Side-chain replacements in a minibinder against an anti-sigma factor antagonist

The target was an anti-sigma factor antagonist from Desulfovibrionaceae.

Target sequence: MENLTIKRLGGALLLKYAGEITLEMTADLKRRLEAELGEGEGQVRAVVIDLSAVPFMDSSGIGFLVSCNTRMKSSGKAFYLYQLSPAVEKTLGLVQLLGFFSVLPDETALTGVCE

Starting binder sequence: SEMIRILRAIAAHLRAEGEGFREFILQLAERFGFDEDEVEERLDEAGEEDFSVALDLFKKIDEQQ

Backbone model:
């Protein structure tokens, strides 16, 4: 998946995907994330998803984010979103899910969770 | 409404994955100020009708505006 980067930054995995997140993409994203979490077992305490290059997300994409959030919390780990596009922010707002996620407001916050 | 349509699709996605549906519904109840214990009891009672509890919750959320 050429549009996806996953980096280990301290205790966090930073995932950045460029493009629309739809049903077919969520299966691949989930598979890649699970592989990275398995490799970093015990040392990864948070996942951060950078959404700055995601111009559109359907309900399956939102479901992926919800699933990630739930799975991380069930494992005693944190889950964050970072840099929502205006369209994604509007969509999450329409379904009242902006407050459901922990959204990092700036690079200082991002650096703080990577420690 | 569009909110309800999207929330239903999210819930269906989580159900197809086999994980996270119950936690999502309870977290929504908490966020929107509903009685989590009551919602949990309804989810436990529903069995294969877990989706009906979710749909009722979504409707109540929509009515809150």
């Amino acid at each position: 998946m050429e549009n996806l980067t996953i980096k280990r930054l301290g205790g966090a995995l930073l995932l950045k995907y460029a493009g629309e997140i739809t049903l077919e993409m969520t299966a691949d994203l989930k598979r890649r994330l699970e592989a990275e979490l398995g490799e970093g077992e015990g040392q990864v305490r948070a996942v951060v998803i950078d959404l700055s290059a995601v111009p559109f997300m359907d309900s399956s994409g939102i479901g992926f984010l919800v699933s990630c959030n739930t799975r991380m919390k069930s494992s005693g780990k944190a889950f964050y979103l970072y840099q929502l596009s205006p369209a994604v922010e509007k969509t999450l707002g329409l379904v009242q899910l902006l407050g459901f996620f922990s959204v990092l407001p700036d690079e200082t916050a991002l650096t703080g969770v990577c420690e | 409404s569009e909110m309800i349509r999207i929330l239903r699709a999210i819930a269906a996605h989580l159900r197809a994955e086999g994980e996270g549906f119950r936690e999502f519904i309870l977290q929504l109840a908490e966020r929107f100020g509903f009685d989590e214990d009551e919602v949990e009891e309804r989810l436990d009672e529903a069995g294969e009708e877990d989706f009906s509890v979710a749909l009722d919750l979504f409707k109540k959320i929509d009515e809150q505006q």

Every structure and outcome described here reflects a computed view of the interface, and none was measured in a laboratory.

In round 1, following F24→Y, the target was predicted to be bound far worse than by the starting design, which served as the parent. F24, in the binder's second helix, had rested against the hydrophobic target residues V66, L97 and F100. With tyrosine there, the binder could not be placed reliably on the target. Tyrosine adds only a hydroxyl group, so a reasonable inference was that this patch lacked either the room or a hydrogen-bonding partner for it. F24 was kept.

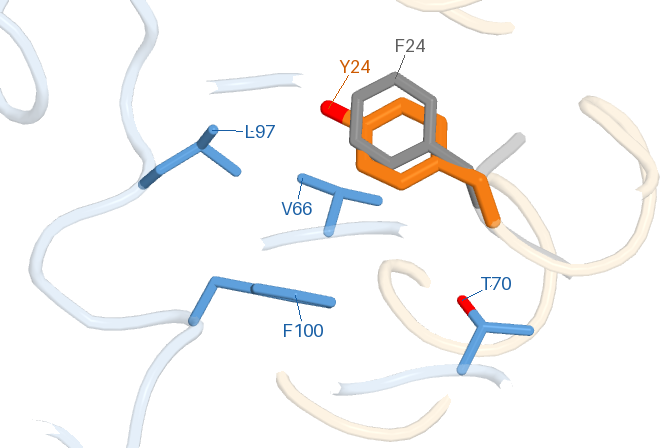
Binder replacement F24→Y, with the old side chain in gray, the new one in orange, and target residues V66, T70, L97 and F100 in blue. Dashes in these pictures mark polar contacts in a single prediction; the text follows the consensus of the predictions, so the two can differ.

In round 2, swapping in L7→R left the design a weaker predicted binder. L7, in the first helix, had made nonpolar contact with target V95, whereas arginine formed a hydrogen bond to that residue's backbone. Binder I10 gained contact with target S59, but binder M3 lost its hold on target V95. The new hydrogen bond apparently did not repay the loss of hydrophobic packing around the valine, and the parent was retained.

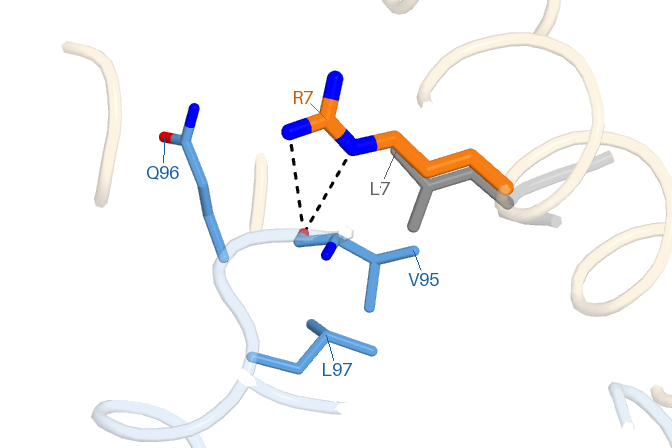
Binder replacement L7→R beside target V95, Q96 and L97.

Introduced in round 3, Q27→H was a large improvement for predicted binding. Glutamine at this second-helix position had lain against target F100. Histidine preserved that contact and added a hydrogen bond to the backbone of target Q96, suggesting that a flat ring with polar nitrogens could serve an aromatic neighbor and a backbone group at once.

The binder also shifted on the target. Its I10, L14 and E19 gained contacts with target S59, G63 and T70, respectively, while its M3, E23 and F24 lost those with target V95, T70 and V66. Some of the benefit may therefore have come from the new seating. The H27 variant became the parent.

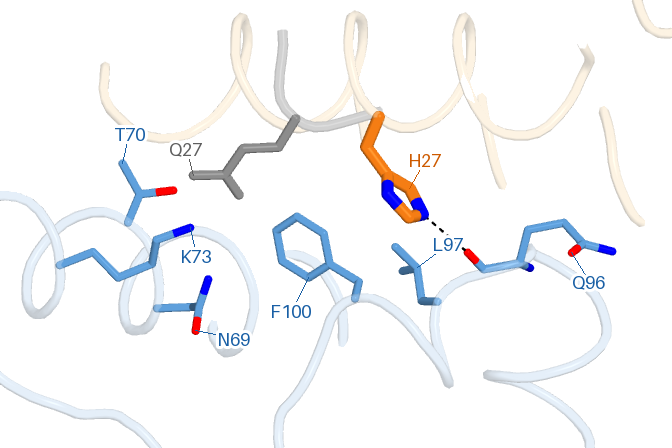
Binder replacement Q27→H with target N69, T70, K73, Q96, L97 and F100.

With M3→A/E19→G in round 4, the modelled association seemed to deteriorate. In the first helix, alanine still touched target L94, as methionine had. In the loop after that helix, however, E19 had lain along target T70 and R71, and glycine merely grazed target S67. A salt bridge between binder E23 and target K73 also disappeared. Losing the loop side chain and loosening its backbone was a plausible cause, although neither replacement was tested alone. Both were discarded.

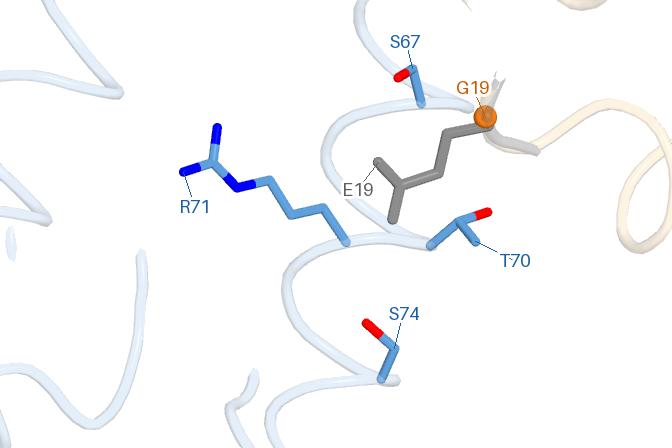
Binder replacement E19→G near target S67, T70, R71 and S74.

Following L14→Y/F32→I in round 5, the target was expected to be bound much less well than by the parent. L14 of the first helix had fitted against target G63, V66 and S67, and F32 of the second against target Q96. The variant gave no dependable arrangement of the complex, so its contacts could not be read. Tyrosine may have been too bulky for a site so close to the target helix, but removing the aromatic ring at position 32 could also have contributed. Neither replacement was kept.

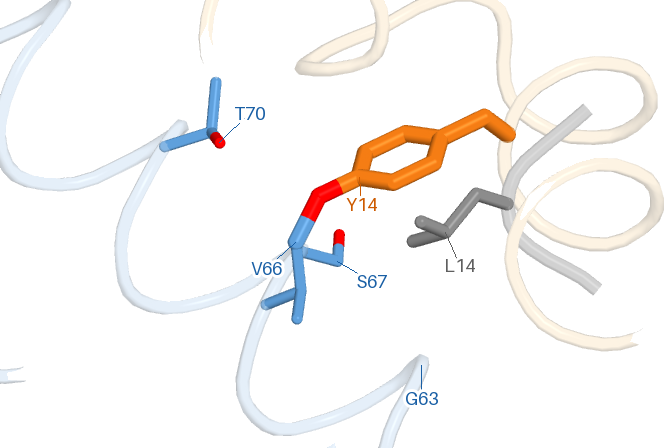
Binder replacement L14→Y with target G63, V66, S67 and T70.

Swapping in L7→I/R31→Q in round 6 left an about equally good binder, by prediction. Isoleucine maintained the leucine's contact with target V95, consistent with a need for an aliphatic side chain at position 7. In the second helix, glutamine still touched target Q96 but lacked the hydrogen bond that R31 had made to it. Binder E23 moved onto target T70, giving up target F100 and its salt bridge to target K73. The pair was tolerated but offered no advantage, so the parent stood.

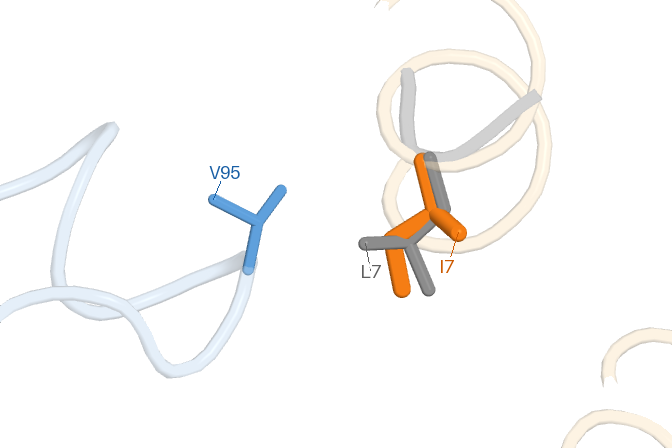
Binder replacement L7→I next to target V95.

Introduced alone in round 7, R31→L was a setback for predicted binding. Leucine stayed in contact with target Q96 but could not reproduce the arginine's hydrogen bond, and binder H27 also lost its bond to the backbone of that residue. The glutamine variant of round 6 had given up the arginine's bond without evident cost. The likelier explanations were therefore the disturbance of H27 or the placement of a wholly nonpolar group beside a polar amide. R31 was retained.

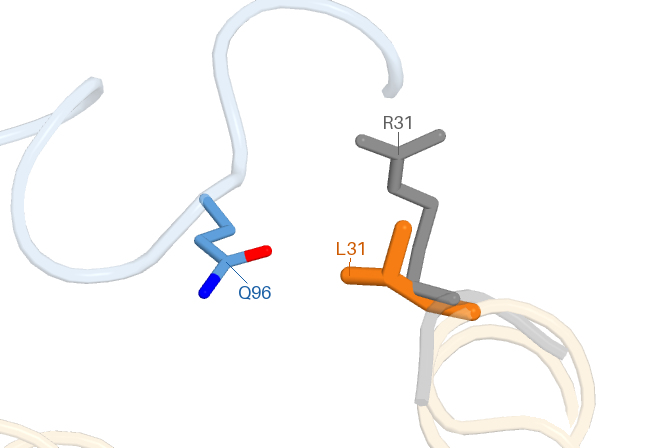
Binder replacement R31→L beside target Q96.

With I10→V/H13→Y in round 8, the computed association seemed to improve. Both positions lay in the first helix. The smaller valine kept the isoleucine's contacts with target S59 and I62 but no longer reached target V95. H13 had touched target S60 and G63; tyrosine held these, extended to target L23 and F64, and formed a hydrogen bond to target T26.

Elsewhere, binder M3, F24 and R31 gained packing against target V95, V66 and Q96, respectively, while the salt bridge from binder E23 to target K73 was lost. The tyrosine's larger ring and polar tip offered the most obvious explanation, but the valine might have helped the helix settle, so the gain belonged to the pair. Both were carried forward with H27 in the new parent.

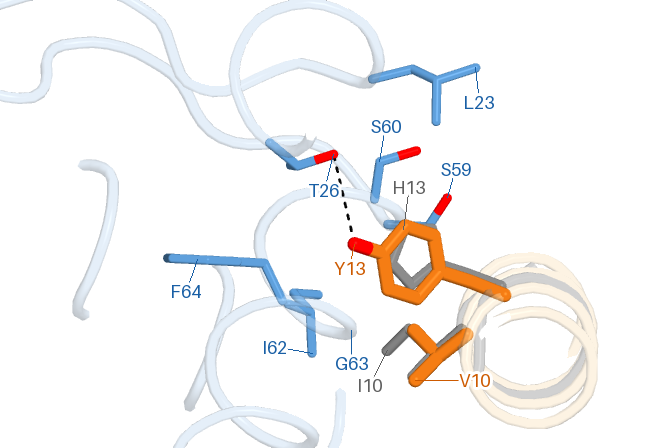
Binder replacements I10→V/H13→Y with target L23, T26, S59, S60, I62, G63 and F64.

Following Y13→K/F24→D in round 9, the target was predicted to be held far more poorly than by the parent. Y13 had spanned the target surface from L23 and T26 to F64, and F24 had covered target V66 and L97. No trustworthy binding geometry emerged for the variant. Each replacement put a charge where an aromatic ring had met nonpolar surface, and burying an unpaired charge is costly, so either could have been responsible. Both were rejected.

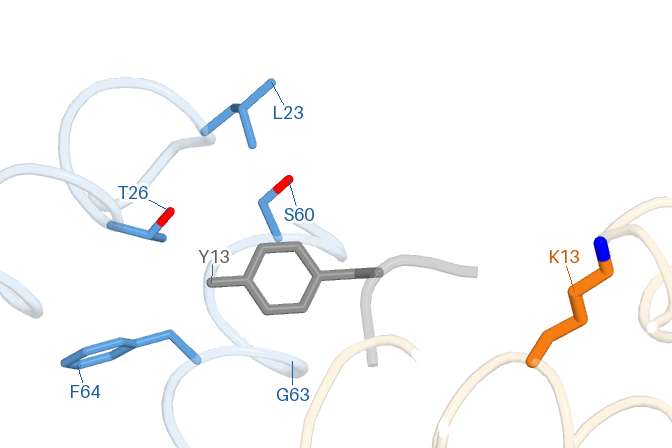
Binder replacement Y13→K, superimposed on the parent's pose, with target L23, T26, S60, G63 and F64.

In round 10, swapping in E23→P left predicted binding about as strong as before. E23, near the start of the second helix, had hydrogen-bonded to target T70 and touched target F100; proline lay against both without the hydrogen bond. Binder E19 left target R71 for target S67 and a salt bridge with target K30, and binder H27 gained contact with target G99. Proline is often accommodated in the first turn of a helix, which may explain the tolerance. The parent was unchanged.

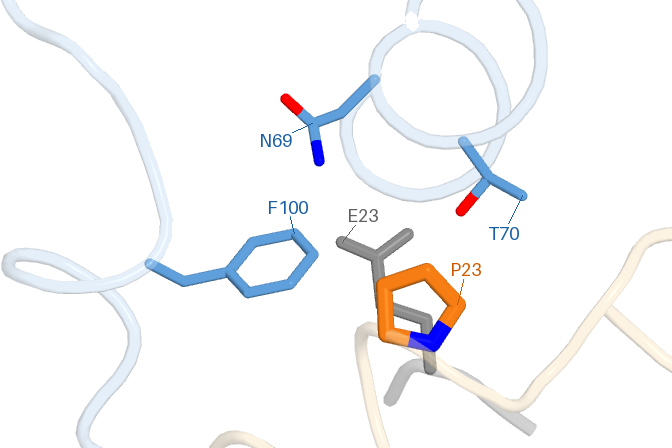
Binder replacement E23→P near target N69, T70 and F100.

Introduced in round 11, A9→G/E48→D was a roughly neutral change for modelled binding. Position 9, in the first helix, only brushed target S59 as either alanine or glycine, and loop position 48 made no persistent target contact with either acid. Binder M3 and Y13 gained packing against target L94 and T26, respectively, without apparent benefit. Both replaced positions seemed peripheral, and the pair was not adopted.

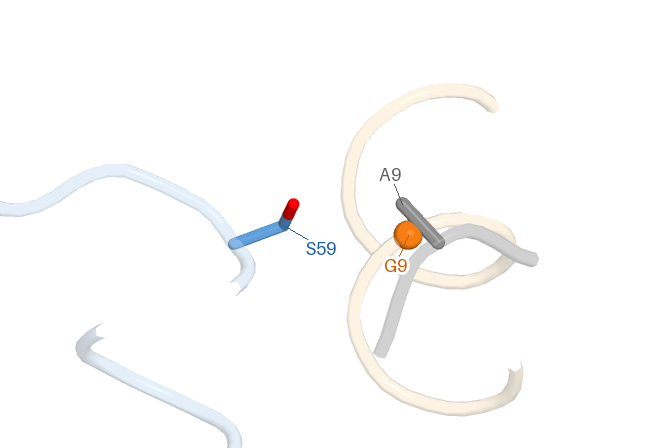
Binder replacement A9→G beside target S59.

With E2→L in round 12, the predicted association seemed to hold. At the beginning of the first helix, glutamate and leucine both leaned on target L94, and no other contact changed. A leucine pair might have looked the better chemical match, but this end of the helix was perhaps too exposed to reward it. E2 stayed in the parent.

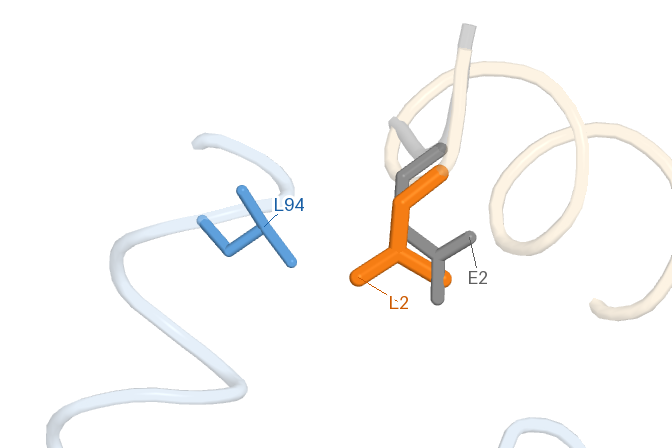
Binder replacement E2→L next to target L94.

Following L7→P in round 13, the target was computed to be bound far worse than by the parent. Proline did not sustain the leucine's contact with target V95. Binder M3 also came away from that valine, and binder Y13 lost its hydrogen bond to target T26. Unlike position 23, position 7 lay well within a helix, where proline interrupts backbone hydrogen bonding. A distorted first helix would account for losses on both sides of the replacement. L7 was kept.

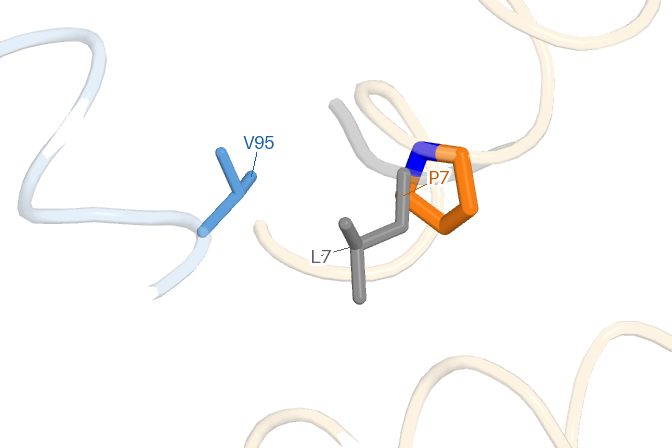
Binder replacement L7→P with target V95.

Swapping in G20→A in round 14 gave a binder of about the same expected strength. The loop glycine had only skimmed target V66 and T70, and the added methyl group settled against the threonine. Binder E17 and E19 gained hydrogen bonds to target S67 and S74, respectively, and binder E23 a salt bridge to target K73, while E19 left target R71. Such polar contacts compete with water, which may be why they brought no clear gain. The parent was retained.

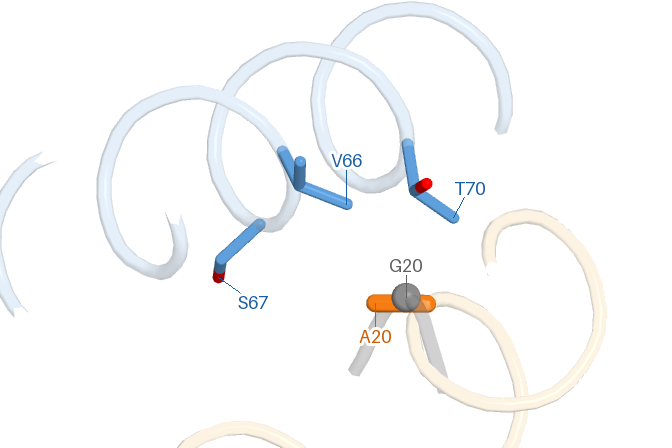
Binder replacement G20→A near target V66, S67 and T70.

Introduced in round 15, L14→H was a large setback for predicted binding. Histidine still touched target V66 and S67, and it exchanged the leucine's packing against target G63 for a hydrogen bond to that residue's backbone. Binder Y13 and E23 lost their hydrogen bonds to target T26 and T70, although binder E19, E23 and H27 gained interactions with target S67, K73 and G99, respectively. The contacts alone did not explain the size of the loss. Together with round 5, the result suggested that this site suited an aliphatic side chain better than a rigid ring bearing a polar group. L14 remained.

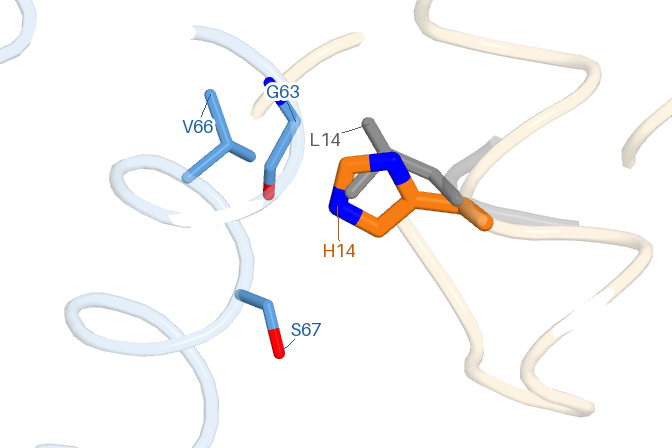
Binder replacement L14→H with target G63, V66 and S67.

With G20→S in round 16, the modelled association appeared essentially unchanged. Glycine had made glancing contact with target V66 and T70, and serine did so with the threonine alone. Binder E19 gained packing and a hydrogen bond at target S67 and a salt bridge with target R71, while binder E23 lost its hydrogen bond to target T70. As with alanine, a small side chain seemed to rearrange nearby polar contacts to little net effect, and it was not adopted.

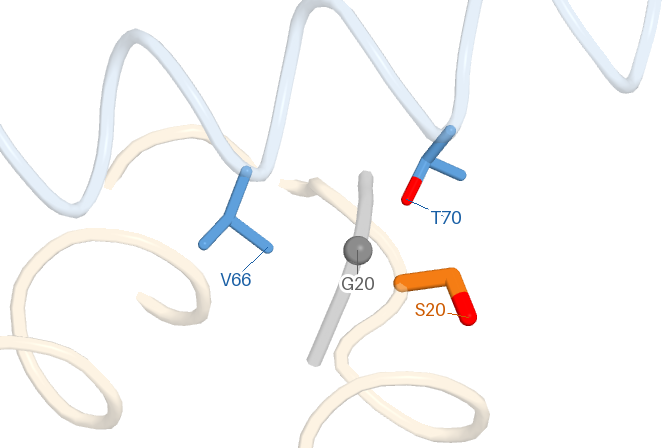
Binder replacement G20→S beside target V66 and T70.

The best design overall was the parent established in round 8, carrying I10→V/H13→Y/Q27→H. It was predicted to bind far better than the starting design, and its interface was modelled with confidence.

Final binder sequence: SEMIRILRAVAAYLRAEGEGFREFILHLAERFGFDEDEVEERLDEAGEEDFSVALDLFKKIDEQQ

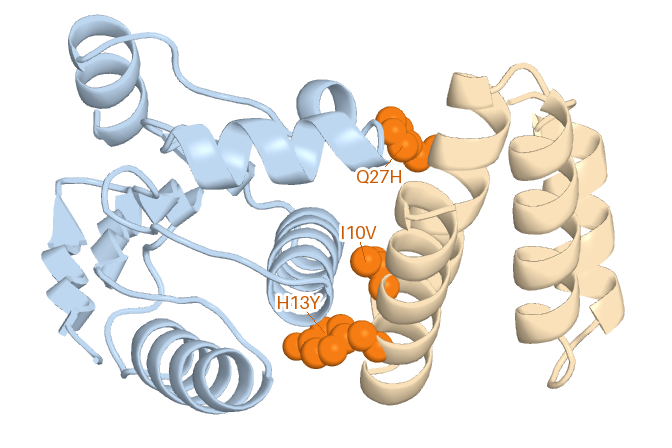
The whole final complex, with the target in pale blue, the binder in pale orange, and the side chains from I10→V/H13→Y/Q27→H as orange spheres.

Taken together, the predictions favored a binder that covered the target's nonpolar surface from two helices. The first supplied M3, I6 and an aliphatic residue at position 7 against target V95, V10 against target S59 and I62, and L14 against target G63, V66 and S67. The second supplied F24 against target V66 and L97, with F32 and a polar residue at position 31 beside target Q96. Both predicted gains involved rings that could pack and hydrogen-bond at once: H27 at target F100 and the Q96 backbone, and Y13, introduced with V10, at target L23, F64 and T26.

The predictions disfavored charged or polar groups at binder positions 7, 14 and 24, proline within the first helix, and leucine at position 31. Trimming M3 and E19 together was also unfavorable, whereas positions 2, 9, 20, 23 and 48 tolerated the replacements tried. Against this target, new hydrogen bonds accompanied better predicted binding only when the hydrophobic side chains at the center of the interface were kept.